# Fitting a helical minibinder to a Treponema protein surface

How does a small helical protein hold on to strands where greasy side chains lie among charged ones? It must cover the former without stranding the latter away from water. That was the problem posed by our target, the large polyvalent protein-associated domain-containing protein from Treponema.

The target sequence: MSETKHGYANFKRAELLKLLKPFLGRIKNISTGIEANLSKKSLDKMTSAKALEKSKNNGFTLDEHFELAAKIKPLYESAILVTAHGNLKNPADPNVVSIKRFVSAAILKNGKKADVLITVKESLANGHRIYSIELDEINKASERFEGLSDAAANAANRATKTPHIDNLNLTQKTSDVNKEEK

The 69-residue starting binder: MTIYEKYAKEFEEKKDNMTQEEFRAFLKRLEKELEEHYDEESYEGGIEVASPSELEFMVKLAERLRKEQ

Computed backbone of the complex, before any changes:
Amino acid sequence: MSETKHGYANFKRAELLKLLKPFLGRIKNISTGIEANLSKKSLDKMTSAKALEKSKNNGFTLDEHFELAAKIKPLYESAILVTAHGNLKNPADPNVVSIKRFVSAAILKNGKKADVLITVKESLANGHRIYSIELDEINKASERFEGLSDAAANAANRATKTPHIDNLNLTQKTSDVNKEEK
Amino acid sequence: MTIYEKYAKEFEEKKDNMTQEEFRAFLKRLEKELEEHYDEESYEGGIEVASPSELEFMVKLAERLRKEQ
Repeated sequence: MSETKHGYANFKRAELLKLLKPFLGRIKNISTGIEANLSKKSLDKMTSAKALEKSKNNGFTLDEHFELAAKIKPLYESAILVTAHGNLKNPADPNVVSIKRFVSAAILKNGKKADVLITVKESLANGHRIYSIELDEINKASERFEGLSDAAANAANRATKTPHIDNLNLTQKTSDVNKEEK
Repeated sequence: MTIYEKYAKEFEEKKDNMTQEEFRAFLKRLEKELEEHYDEESYEGGIEVASPSELEFMVKLAERLRKEQ
């Protein structure tokens, strides 16, 4: 059993690093202006065994998790800061002075919609760094998340191969043009 | 009841009648409680990084924040 899922995950981590290497460094969140560092450590945390297990429990395959991790730069750029708080429980630890949680969204190649929680940690010595991602699947009953998907809808329309004249019809675009079926 | 469950319950009860000022005050209360009680070791790489209900709550907060910007 030399091709276990452990070995496959290591392969995917190596491919992710290769893909994202040109984008390592500071990435700016547009709405807040907060620059956060994306490093190899960031990628390792985002694709740790614990992170992959969390995504599996939330209904995302390993490949889906890695697809979203590969989009970390645009996801962070467009994310909305939701909470920011200090770390008083460990006041003697100068390494972490704040925890910031951002929410973003994406559409996977298979049309599945994901909400993405991005955690950014701030340390005195190193500033902000992208720490982890967590995924939630938008179900049909609670699909009200249309604002973040407009730019992604253009890319997804090209990727999903949904060729119909209604792509130019704004009524369908505002109602259920993106992945409306179960 | 966790901090997130407490605040999620309050948010669901009040969200339709919250002004922008009340919502921002609600967020500040949540952030202060998290700051005082957040356990980084439980959070960092642990099994309790975020529950499904916590993530859902954060998404609802983000939706409200986006509408008010």

Nothing here was measured; structures and binding effects alike were computational predictions. Each binder mutant was made from, and compared with, the best design so far, which we call the parent sequence.

## E35→K/A62→E

With E35→K/A62→E, this binder was predicted to grip the target far worse. Binder E35 had rested against target G86 and L88, and A62 against target I80 and V103. No reliable pose emerged. Pushing a carboxylate between those hydrophobic side chains was a plausible cause, though the charge reversal at 35 may also have mattered.

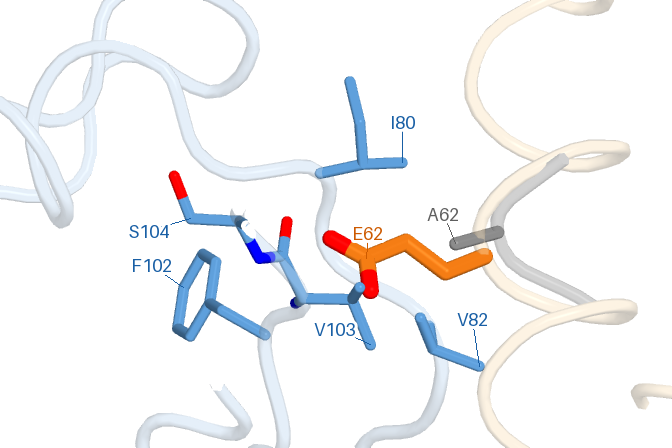
A62→E on the parent's pose, old side chain gray and new orange, with target I80, V82 and V103 in blue. Here and below, any dashes link polar atoms that lie close in one sampled model; the text follows the consensus of the predictions, so the two can differ.

## L34→N/L55→W/E63→W

Relative to the parent sequence, L34→N/L55→W/E63→W greatly weakened the predicted association. Binder L34 had met target H85, L55 target L117 and D136, and E63 target F145. The mutant could not be placed with confidence; perhaps the tryptophans were too bulky, or asparagine too polar.

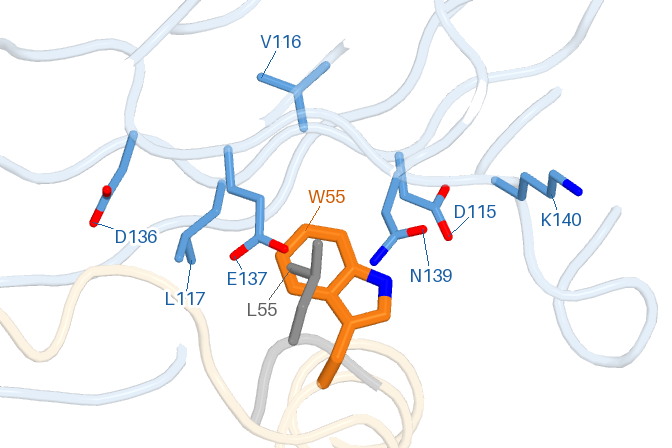
L55→W near target L117, D136 and E137.

## Y38→A/A62→E/R66→K

Assessed for target binding, Y38→A/A62→E/R66→K was computed to bind far less strongly than the parent sequence. Alanine removed the ring that had lain against target H85 and I99, while binder R66 had only grazed target L148. Glutamate at 62 was again a suspect, but without a dependable pose or a lone change, it remained only that.

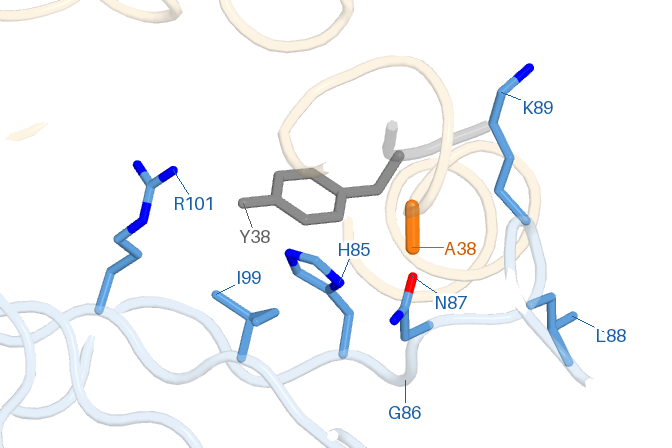
Y38→A on the parent's pose, near target H85 and I99.

## V49→K/P52→Q/E63→Y

So, V49→K/P52→Q/E63→Y versus the parent sequence: the mutant was predicted to bind much more weakly. Binder V49 had brushed target K54, R101 and E134, P52 had brushed target N58, and E63 had leaned on target F145. Lysine might have been repelled by the basic pair, but there was no trustworthy pose to check.

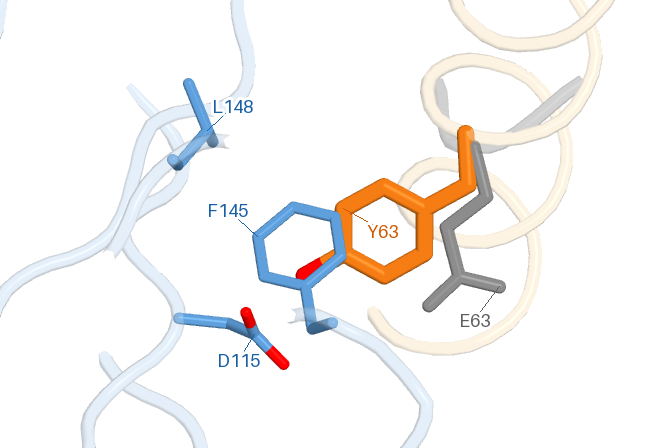
E63→Y on the parent's pose, near target D115, F145 and L148.

## E35→K/L65→E

With E35→K/L65→E, the modelled grip was far worse. Binder L65 had covered target I80 and V82, a nonpolar patch with little to offer a charge. That could explain why no convincing pose formed, although the lysine at 35 could have shared the blame.

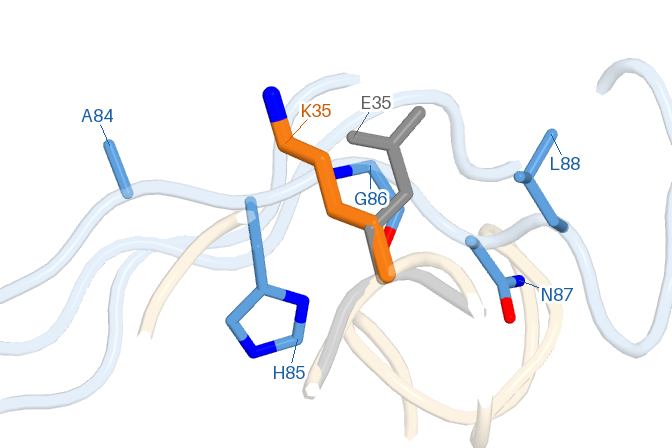
E35→K on the parent's pose, near target G86 and L88.

## L34→K/D39→L

Relative to the parent sequence, L34→K/D39→L weakened the computed association. The binder sat differently: where L34 had pressed against target H85, lysine hydrogen-bonded to the backbone of target L81. Position 39 lost its faint contact with target K89. The new bond apparently did not repay the rearrangement.

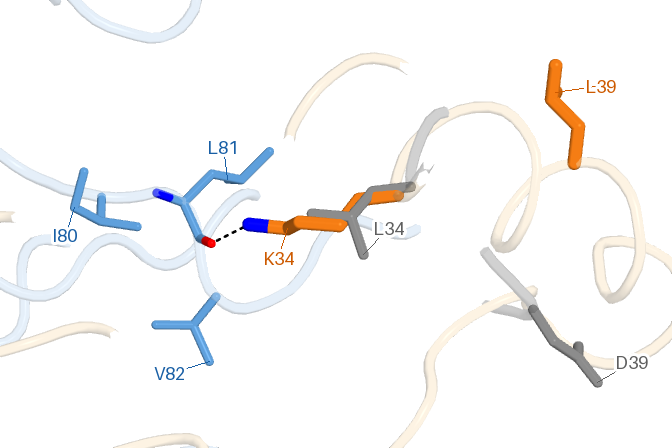
L34→K/D39→L near target I80, L81 and V82, with the old binder laid onto the new pose.

## Y38→E/D39→N/V59→E

As for target binding, Y38→E/D39→N/V59→E was predicted to hold far less strongly than the parent sequence. Its placement was uncertain. The ring against target H85 and I99 was gone, as was the acid near target K89. Binder V59 had adjoined target D115, so glutamate there probably brought like charges together.

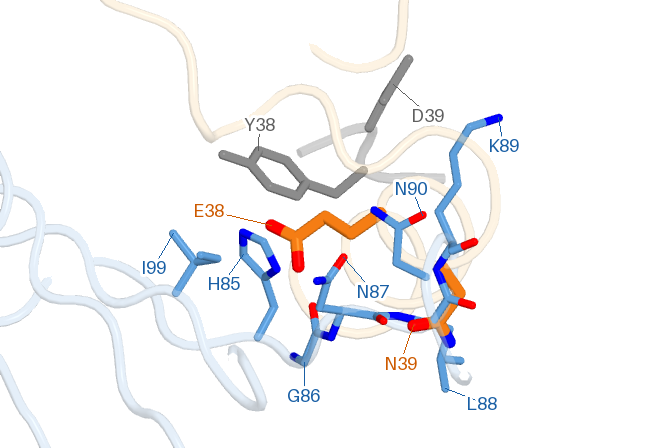
Y38→E/D39→N on the parent's pose, near target H85, K89 and I99.

## E40→T/Y43→W/E54→Q

So, E40→T/Y43→W/E54→Q versus the parent sequence: predicted binding was about the same. Threonine gave up a hydrogen bond to target N87 and a salt bridge to K121, but removed a like charge near target D93. Tryptophan traded hydrogen bonds to target R101 and T119 for packing against target V96, I99 and K121. Binder position 54 stayed unengaged, and L65 left target V82. Gains and losses seemingly cancelled, and the changes were not kept.

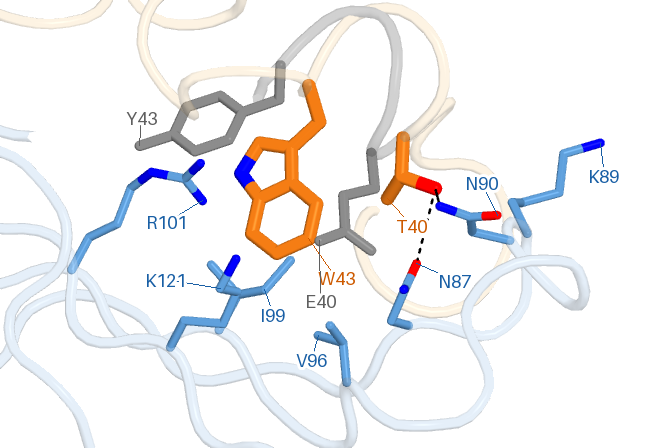
Y43→W/E40→T near target N87, V96, I99 and K121.

## E54→G/M58→F

With E54→G/M58→F, this binder was expected to grip about as well as before. In a shifted pose, phenylalanine kept methionine's contacts with target V82, T83 and L117 and added R101, suggesting room for either hydrophobic shape. Glycine made no lasting contact. The starting binder remained the parent sequence.

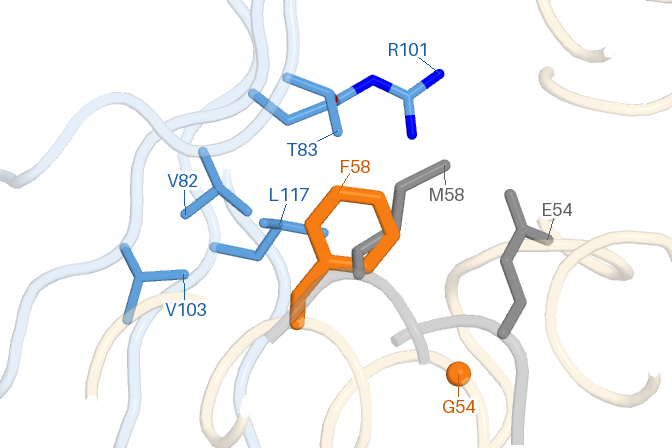
M58→F/E54→G near target V82, T83, R101 and L117.

## Y38→P/P52→S

Relative to the parent sequence, Y38→P/P52→S strengthened the predicted association, and both changes were carried forward. The pose shifted, with position 38 leaving target H85 and I99 for N90, while serine only skimmed target N58 and N139. Binder E36 gained a salt bridge to target K89, and E44 settled against target K50. Binder E40 lost its bridge to target K121 but escaped the like charge of D93. Proline restricts the backbone, so adding one and removing another may have reseated the binder; neither change was tested alone.

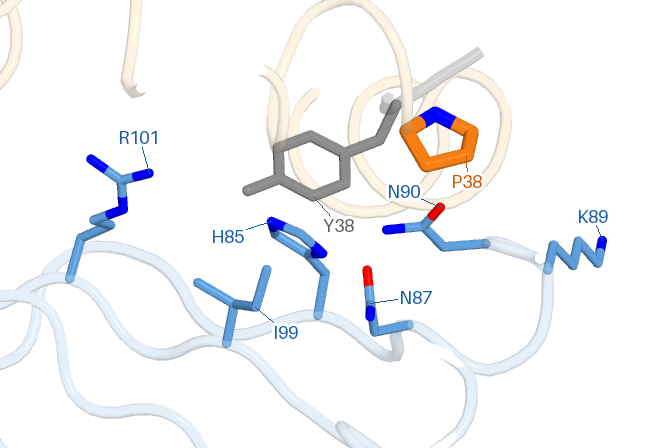
Y38→P near target H85, K89, N90 and I99.

## E35→M/E44→G/K60→Q

Judged on target binding, E35→M/E44→G/K60→Q was modelled as binding less strongly than the new parent sequence. Methionine added target H85 and L88 to the G86 contact, and position 60 still grazed target R144. But glycine forfeited a salt bridge to target K50, binder E36 lost its bridge to target K89, and L55 left target E137. Those losses likely outweighed the extra packing.

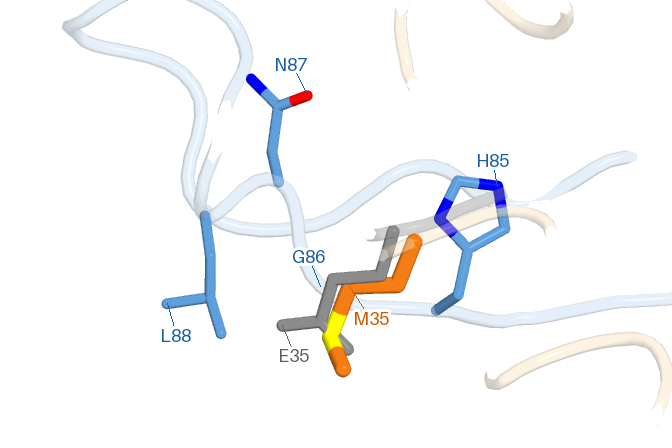
E35→M near target H85, G86 and L88.

## L27→I/A50→I

So, L27→I/A50→I versus the parent sequence: they were computed to bind about equally. The larger I50 reached target L117, while position 27 still hardly met target V82. As the pose shifted, binder L30 found target T83 and S52 hydrogen-bonded to target N58, but E44 stopped packing against target K50. The added contacts brought no clear benefit, and neither change was kept.

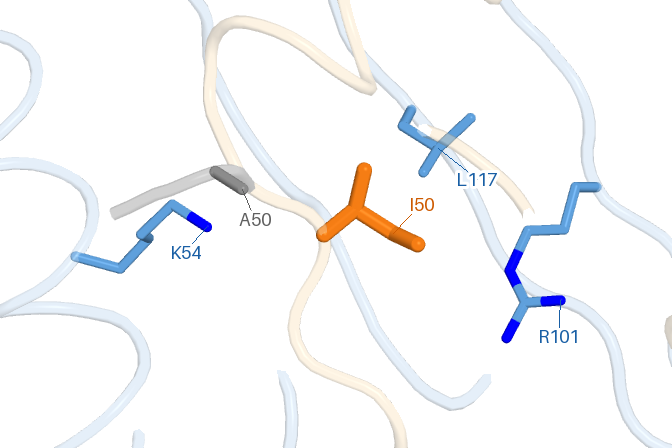
A50→I near target K54, R101 and L117, with the old binder laid onto the new pose.

## A50→I/E54→D/E56→K

With A50→I/E54→D/E56→K, this binder was predicted to grip better, and it became the parent sequence. This time I50 lay against target R101 and L117, and its backbone hydrogen-bonded to target K54. Binder D54 had no persistent partner, and K56 merely brushed target N139. In the shifted pose, binder L30 and L55 gained packing with target T83 and V116, respectively, while binder E44 and L65 lost theirs with target K50 and V82. Isoleucine plausibly filled space that alanine could not, but the previous mutant suggested that any benefit depended on the accompanying changes.

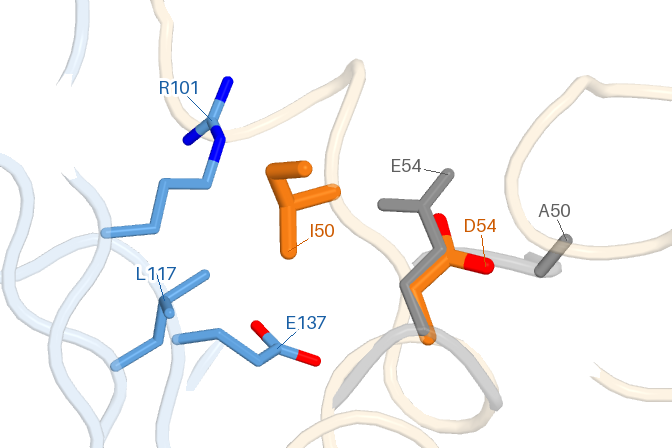
A50→I/E54→D near target R101, L117 and E137, with the old binder laid onto the new pose.

## E40→S/S51→T/S52→P

Relative to the parent sequence, E40→S/S51→T/S52→P sharply weakened the modelled association. No dependable pose remained. Binder E40 and S51 had been peripheral, but S52 had hydrogen-bonded through its backbone to target E137 and N139, and through its side chain to N139. Proline lacks both amide hydrogen and hydroxyl, so although the starting binder accommodated it, this later arrangement probably could not.

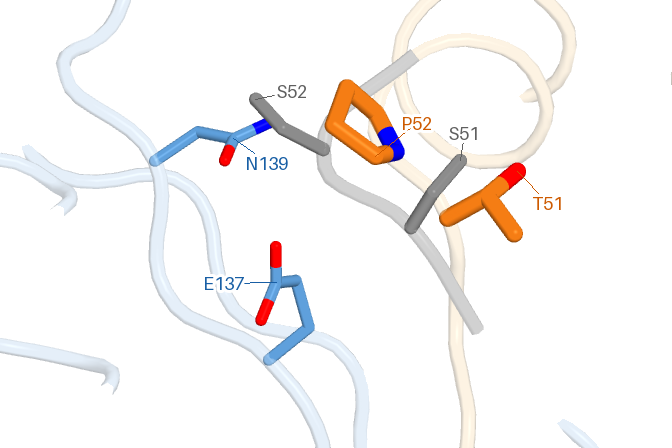
S52→P/S51→T on the parent's pose, near target E137 and N139.

## L34→P/E35→D

In target binding, L34→P/E35→D was predicted to fall far short of the parent sequence. Proline still touched target H85, and aspartate hydrogen-bonded to the backbone of target G86. Yet the pose shifted: binder E31 lost target T83 and A84, and P38 lost target N90. Both new residues suit helices poorly, so distortion of the binder's second helix was a reasonable guess.

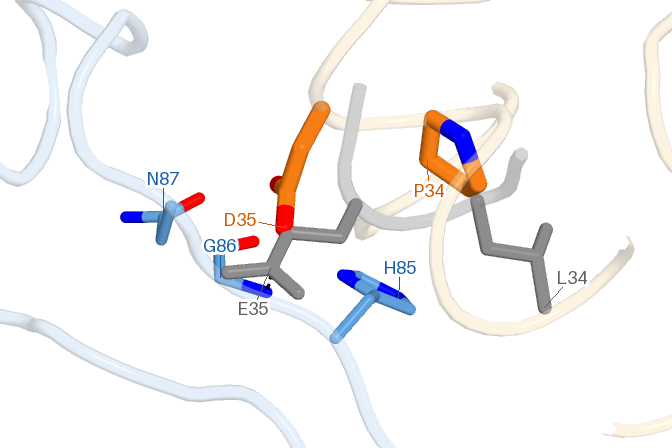
E35→D/L34→P near target H85, G86 and N87.

## L30→F/V59→I/A62→H

So, L30→F/V59→I/A62→H versus the parent sequence: computed binding was far weaker. Binder L30 had fitted against target T83, V59 against target D115 and L148, and A62 against target I80 and V103. Every replacement was larger, so crowding may explain the lack of a credible pose.

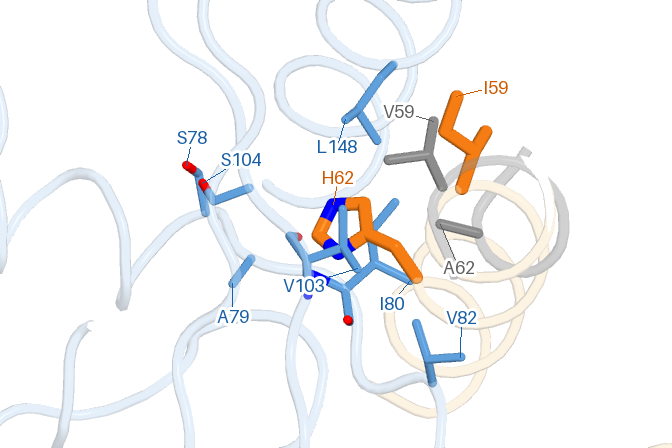
A62→H/V59→I on the parent's pose, near target I80, V103 and L148.

## L34→K/L61→Y

With L34→K/L61→Y, the predicted grip was far worse. The leucines had covered target H85 and V82, respectively, and the mutant found no clear seat. A charge and a larger, more polar ring presumably matched those surfaces less well.

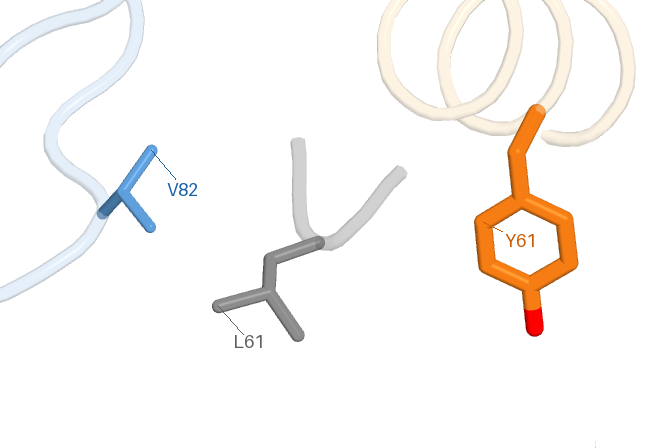
L61→Y on the parent's pose, near target V82.

## L34→F/P38→K/K60→F

Relative to the parent sequence, L34→F/P38→K/K60→F greatly weakened the expected association. Binder L34 had contacted target H85, P38 target K89 and N90, and K60 target R144. Removing the like charge beside R144 might have helped, but lysine at 38 risked another beside K89, and phenylalanine may have crowded H85. Without a reliable pose, the cause stayed open.

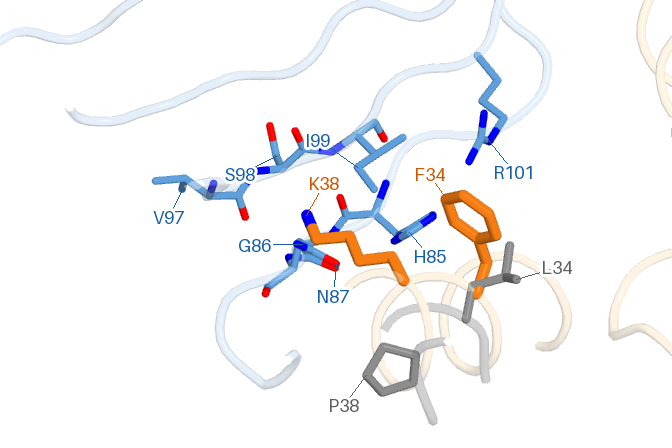
L34→F/P38→K on the parent's pose, near target H85, N87 and I99.

## What this target wants

The best design combined Y38→P/A50→I/P52→S/E54→D/E56→K. It had a confidently modelled interface and was predicted to bind far better than the start.

Its sequence: MTIYEKYAKEFEEKKDNMTQEEFRAFLKRLEKELEEHPDEESYEGGIEVISSSDLKFMVKLAERLRKEQ

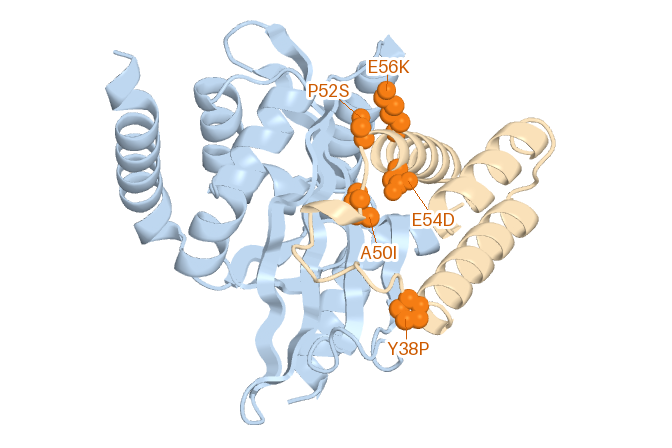
The final complex, target pale blue and binder pale orange, with side chains that differ from the start as orange spheres.

What should we take away? The predictions favored a hydrophobic face on the binder's third helix: L55 and M58 over target L117, V59 by target D115 and L148, L61 on target V82, and a small A62 against target I80 and V103. They also favored an intact second helix, with L30, E31, L34 and E35 following target T83 through G86.

Between those helices, they favored proline at 38 by target K89 and N90, a branched hydrophobic residue at 50 by target R101 and L117, and a hydrogen-bonding serine at 52 to begin the third helix, though each arrived with other changes. They disfavored combinations that added charge to the hydrophobic face, enlarged binder positions 55, 61 or 62, replaced binder L34, or sacrificed the salt bridges to target K50 and K89.